How does a small binder grip a surface that is both oily and charged? This site, on a HEAT repeat-containing protein from Actinomycetes, mixes tryptophans and small hydrophobic residues with acidic and basic side chains. A binder has to cover the nonpolar patches without stranding charges that were comfortable in water.

The target, which may be one domain of the full protein: MTPEERDLVMDLAVGLGEGPTRTLDEVLAHFGESDGEALALRLLRDAMERQDADDVEMALILHAAADASAEEFLEPLIELFPADWHREYEDIVWMLGRLRSPRTVPTLALATRWVPEYLDWDENRALAVKAIWALGAIPGPEAQEALEGLRDNENEIIRENAVKQLTRRGEL

The starting binder, a 116-residue nanobody: EVQLQASGGGLVQAGGSLRLSCAASRSLDSMKQMGWYRQAPGKQRELVASISYDGLTDYPDSVKGRFAISRDNAENTVYLQMNSLKPEDTAVYYCNTRLTRRLQFWGQGTQVTVSS

Residues are numbered sequentially along each chain, not by an antibody scheme. All the structures and binding outcomes here came from computation, and none was measured.

In the starting model, the binder's CDR3 loop lay across a hydrophobic patch and reached the target's E57 and E88 with arginines. CDR2 met the target's W94 and W133, CDR1 reached its D67 and D91, and framework residues leaned on its L16. A script chose the mutations, applying each trial to the best design so far, called the working design.

## Trial 1: F105D

The F105D variant was predicted to bind far less strongly than the working design. In CDR3, F105 had rested against the target's V14 and P20. With aspartate there, the model could not place the binder reliably, so there were no new contacts to read. Putting a small charged group where an aromatic ring had covered nonpolar loop residues was probably costly. F105 stayed.

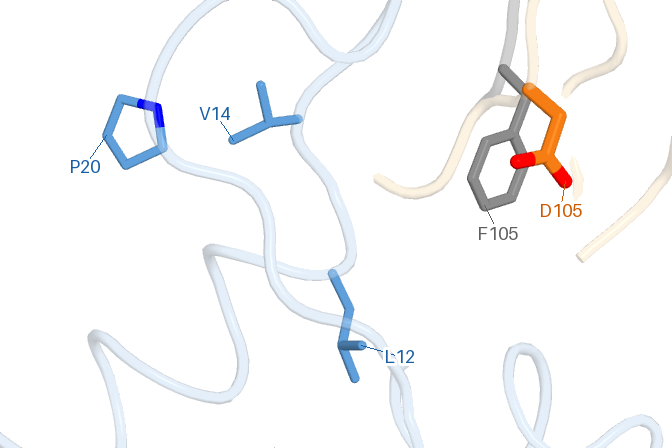
F105D beside the target's L12, V14 and P20, with the old side chain gray, the new one orange and target residues blue. These views use one predicted model apiece and draw its polar contacts as dashes; a bond that most other predictions lack is treated as absent in the text.

## Trial 2: L103I

L103I was dropped, with weaker predicted binding. The CDR3 leucine had nestled among the target's L12, A13, I61, A64 and A65, whereas isoleucine reached only A13 and I61. The binder's framework R45 also lost touch with the target's L16. Isoleucine is similarly oily but branches closer to the backbone, which suggests that this patch selected for shape as well as hydrophobicity.

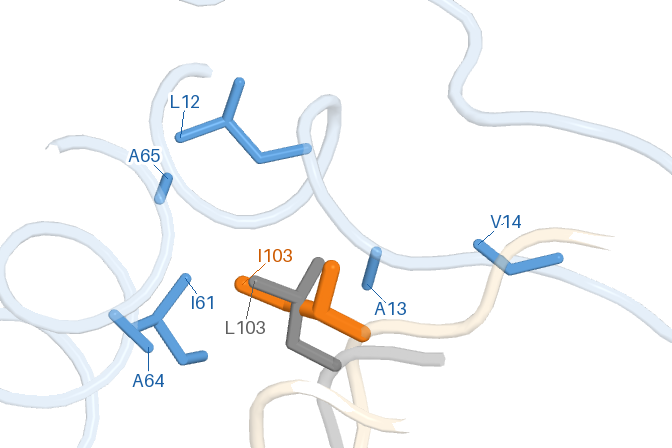
L103I among the target's L12, A13, V14, I61, A64 and A65.

## Trial 3: R101M

The binder bearing R101M underperformed the working design in the prediction. R101, in CDR3, had formed salt bridges with the target's E57 and E88 and a backbone hydrogen bond to its D91. Methionine merely grazed D91. It offers much of arginine's reach without the charge, so this acidic corner probably needed a positive partner. The arginine stayed.

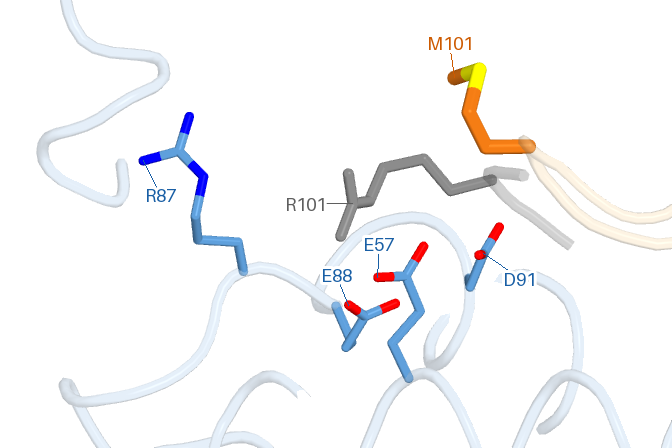
R101M with the target's E57, R87, E88 and D91.

## Trial 4: Y53K

With Y53K, computed binding was far weaker than for the working design. The CDR2 tyrosine had lain against the target's W94 and R98, and the lysine variant found no dependable binding arrangement. Lysine lacks a flat face to set against these side chains and would bring a positive charge near that arginine. Either could have contributed, and the mutation was discarded.

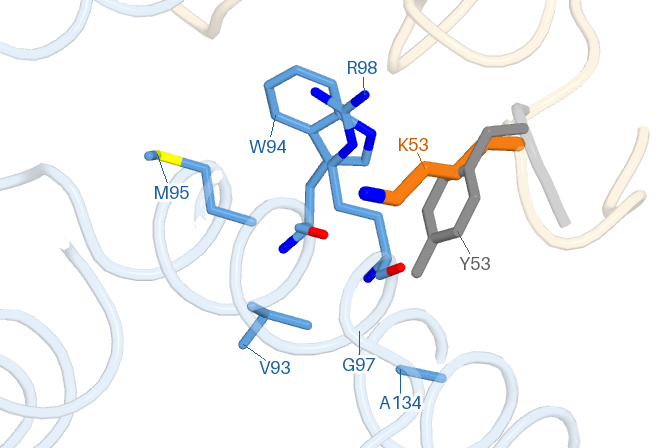
Y53K, with the variant laid onto the earlier design's pose, near the target's V93, W94, M95, G97, R98 and A134.

## Trial 5: Y53H

Y53H was a keeper, predicted to bind the target better. Histidine preserved the contacts with the target's W94 and R98 and added a hydrogen bond to its R100, although the binder's R102 lost some close packing with the target's E57. A mostly neutral ring that can also accept a hydrogen bond plausibly suited this mix of tryptophan and arginines. The working design now carried H53.

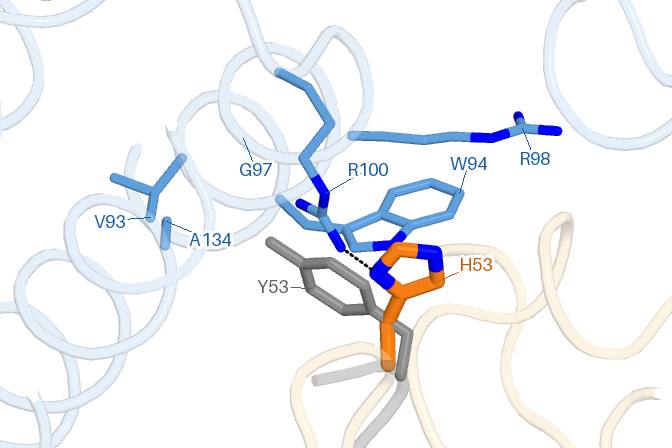
Y53H with the target's V93, W94, G97, R98, R100 and A134.

## Trial 6: K32Q

The binder bearing K32Q was computed to outperform the working design. In CDR1, K32 had made a salt bridge with the target's D91 and touched its W94, but also sat near its positively charged K130. Glutamine kept the W94 contact and hydrogen bonded to D91 instead.

Relief from repulsion is a possible explanation, though an incomplete one, because the binder's own R98 now came close to the target's K130. Q32 was carried forward alongside H53.

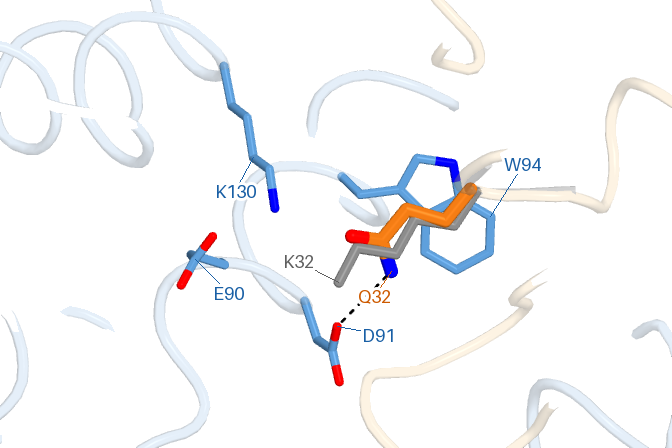
K32Q with the target's E90, D91, W94 and K130.

## Trial 7: L99E

The L99E variant was expected to bind less strongly than the working design. L99, in CDR3, had sat against the target's A64, while glutamate only brushed A64 and W94. Alanine's methyl group offers a carboxylate nothing in return for lost water, which likely explains the decline. The binder's R102 regained its packing with the target's E57, but that was not enough, and L99 stayed.

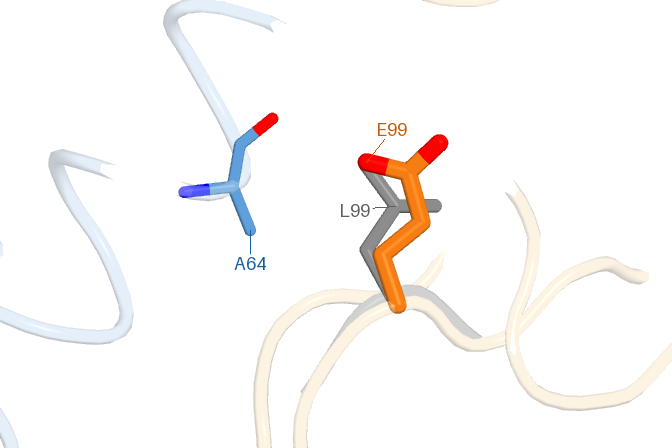
L99E beside the target's A64.

## Trial 8: Q32K and L56G

Q32K with L56G was a pair to drop, as predicted binding fell sharply. Lysine restored the salt bridge to the target's D91 and still touched W94. In CDR2, glycine gave up the leucine's contact with the target's W133. The binder's H53 and D54 both lost their links to the target's R100, although its R26 gained a salt bridge with the target's D67.

Q32K undid an earlier gain, and glycine may have added to the damage by uncovering the tryptophan and loosening the loop. L56G was never tried alone, so its share remained uncertain.

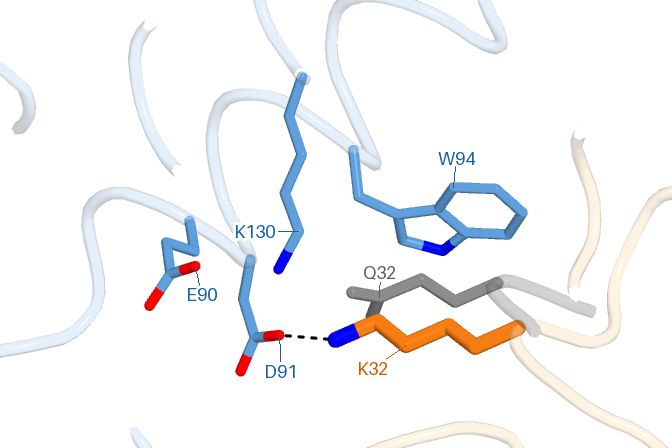
Q32K with the target's E90, D91, W94 and K130.

## Trial 9: R102L

The binder bearing R102L performed about like the working design in the model. This CDR3 arginine had touched the target's M10 and formed a salt bridge with its E57. Leucine lay against M10, E57 and I61, while the binder's neighboring R101 lost its bridge to the target's E88. Added nonpolar contact may have roughly repaid the lost charge pairing. Without a gain, R102 stayed.

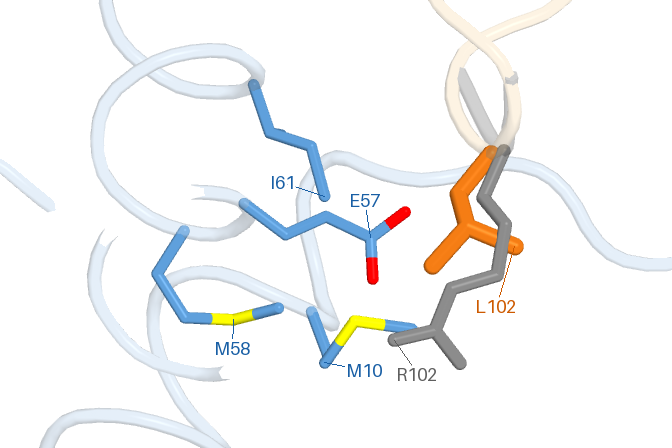
R102L with the target's M10, E57, M58 and I61.

## Trial 10: R26M

For R26M, the prediction was weaker binding than the working design. In the starting model, this CDR1 arginine had hydrogen bonded to the backbone of the target's A64 and A65 while lying against D67. Methionine retained only the D67 contact, and a new hydrogen bond from the binder's S30 to D67 did not make up the difference. Arginine's hydrogen-bonding tip seemed to matter, and R26 was retained.

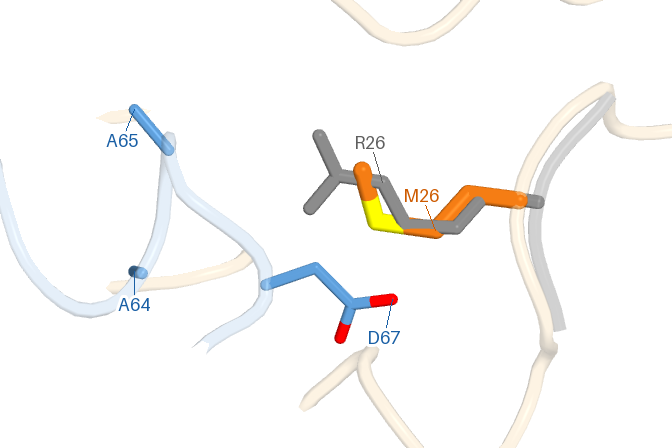
R26M with the target's A64, A65 and D67.

## Trial 11: H53Y and D54L

H53Y with D54L earned its place, with better predicted binding. In CDR2, tyrosine gave up histidine's hydrogen bond to the target's R100 but lay across W94, G97 and R98. D54 had touched the target's W133, with a salt bridge to R100 and a backbone hydrogen bond to R168. Leucine exchanged those polar links for a seat against W133 and A134.

Elsewhere, the binder's R26 gained a salt bridge with the target's D67, lost its hydrogen bond to A65 and moved near the target's R98. Broader nonpolar coverage around the tryptophans may have outweighed the lost polar bonds, but neither mutation was isolated in this background. Both joined Q32 in the working design.

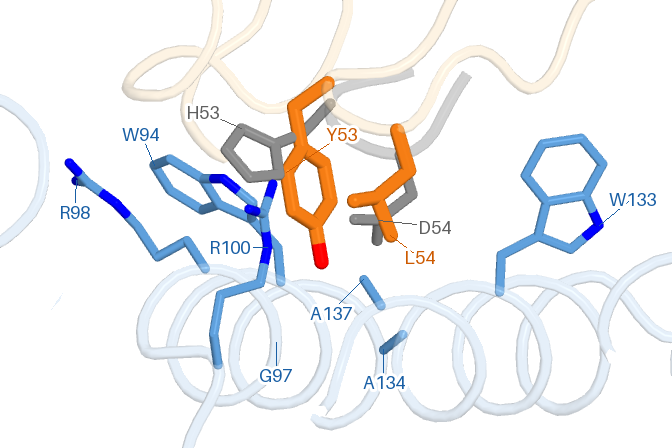
H53Y and D54L with the target's W94, G97, R98, R100, W133, A134 and A137.

## Trial 12: D29T and F105T

The binder bearing D29T and F105T fell short of the working design in computed binding. D29, in CDR1, had only skimmed the target's R98, while F105 had covered its V14. Neither threonine held a lasting contact, and the binder settled in a different orientation. Losing the aromatic ring would fit the F105D result, but the paired change and the shift prevented a firm assignment. Neither was kept.

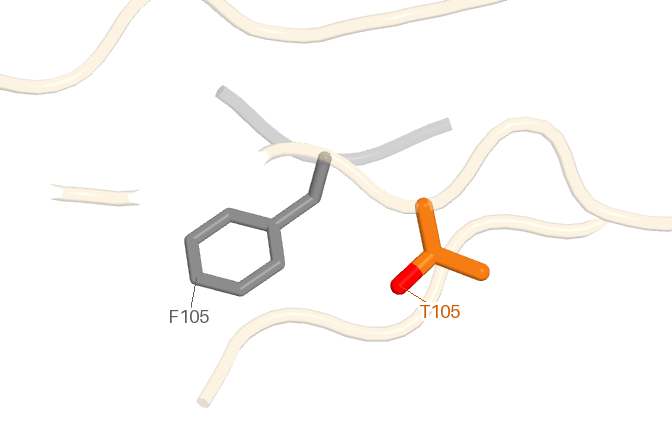
F105T, with the old binder laid onto the new pose and no target residue close enough to be drawn.

## Trial 13: R26N

The R26N variant was predicted to bind much less strongly than the working design. R26 had been linking the backbone of the target's A64 with a salt bridge to D67. With asparagine, the binder docked differently and position 26 met the target's W133 instead. Asparagine can donate hydrogen bonds, but it probably lacked the reach and charge to hold the original spot. It was rejected.

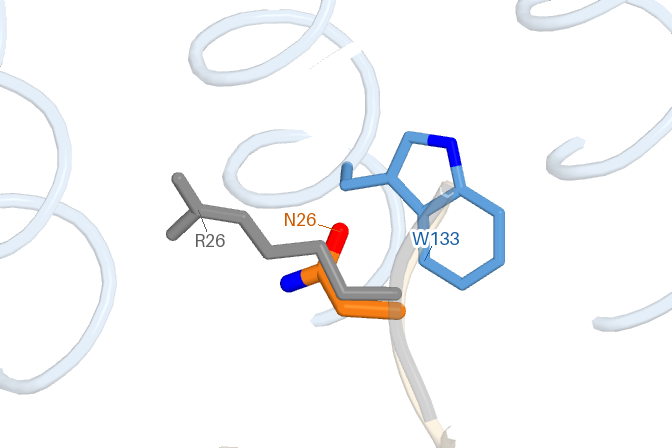
R26N near the target's W133, with the old binder laid onto the new pose.

## Trial 14: R26G

R26G was dropped after a large loss in modelled binding. The arginine's links to the target's A64 and D67 disappeared, glycine found no consistent partner, and the binder again shifted. Together with the methionine and asparagine results, this suggested that a long side chain helped preserve the orientation, while arginine's charged tip added further grip.

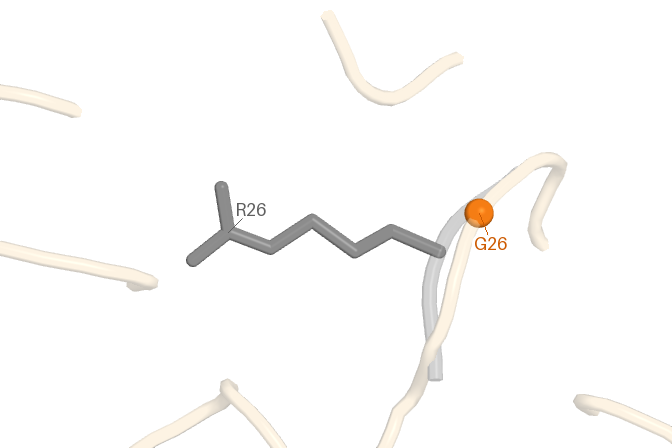
R26G, with the old binder laid onto the new pose and no target residue close enough to be drawn.

## Trial 15: Q104K

The binder bearing Q104K roughly matched the working design in predicted binding. The CDR3 glutamine had made only glancing contact with the target's V14, and lysine made none that persisted. The binder's R26 recovered its hydrogen bond to the target's A65 backbone without a clear benefit. Position 104 appeared to be peripheral, and Q104 stayed.

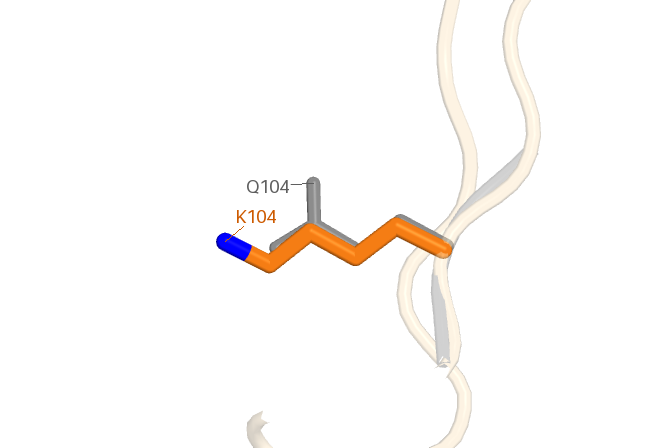
Q104K, with no target residue close enough to be drawn.

## What the target wants

The best design came from trial 11. It was predicted to bind far better than the start, with a confidently modelled interface. Because position 53 returned to tyrosine, it differed only by K32Q and D54L.

Its sequence: EVQLQASGGGLVQAGGSLRLSCAASRSLDSMQQMGWYRQAPGKQRELVASISYLGLTDYPDSVKGRFAISRDNAENTVYLQMNSLKPEDTAVYYCNTRLTRRLQFWGQGTQVTVSS

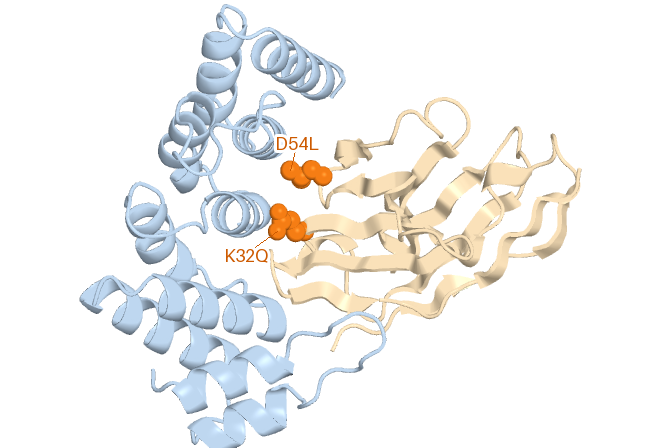
The whole final complex, with the target pale blue, the binder pale orange and side chains that differ from the start shown as orange spheres.

The predictions favored arginine at binder position 26, facing the target's A64 backbone and D67, and at 101, facing its acidic corner around E57. At 32, between the target's D91 and K130, they preferred neutral glutamine to lysine. Position 102 accepted arginine or leucine, and 104 glutamine or lysine.

Around the target's W94 and W133, the favored combination was a ring at binder position 53 with leucines at 54 and 56, though those leucines were never tested singly. The hydrophobic patch under CDR3 suited the binder's L99, L103 and F105, with framework R45 and W106 resting on the target's L16. The predictions argued against acids at 99 or 105, lysine at 53, isoleucine at 103, and trading away the long, charged side chains at 26 and 101.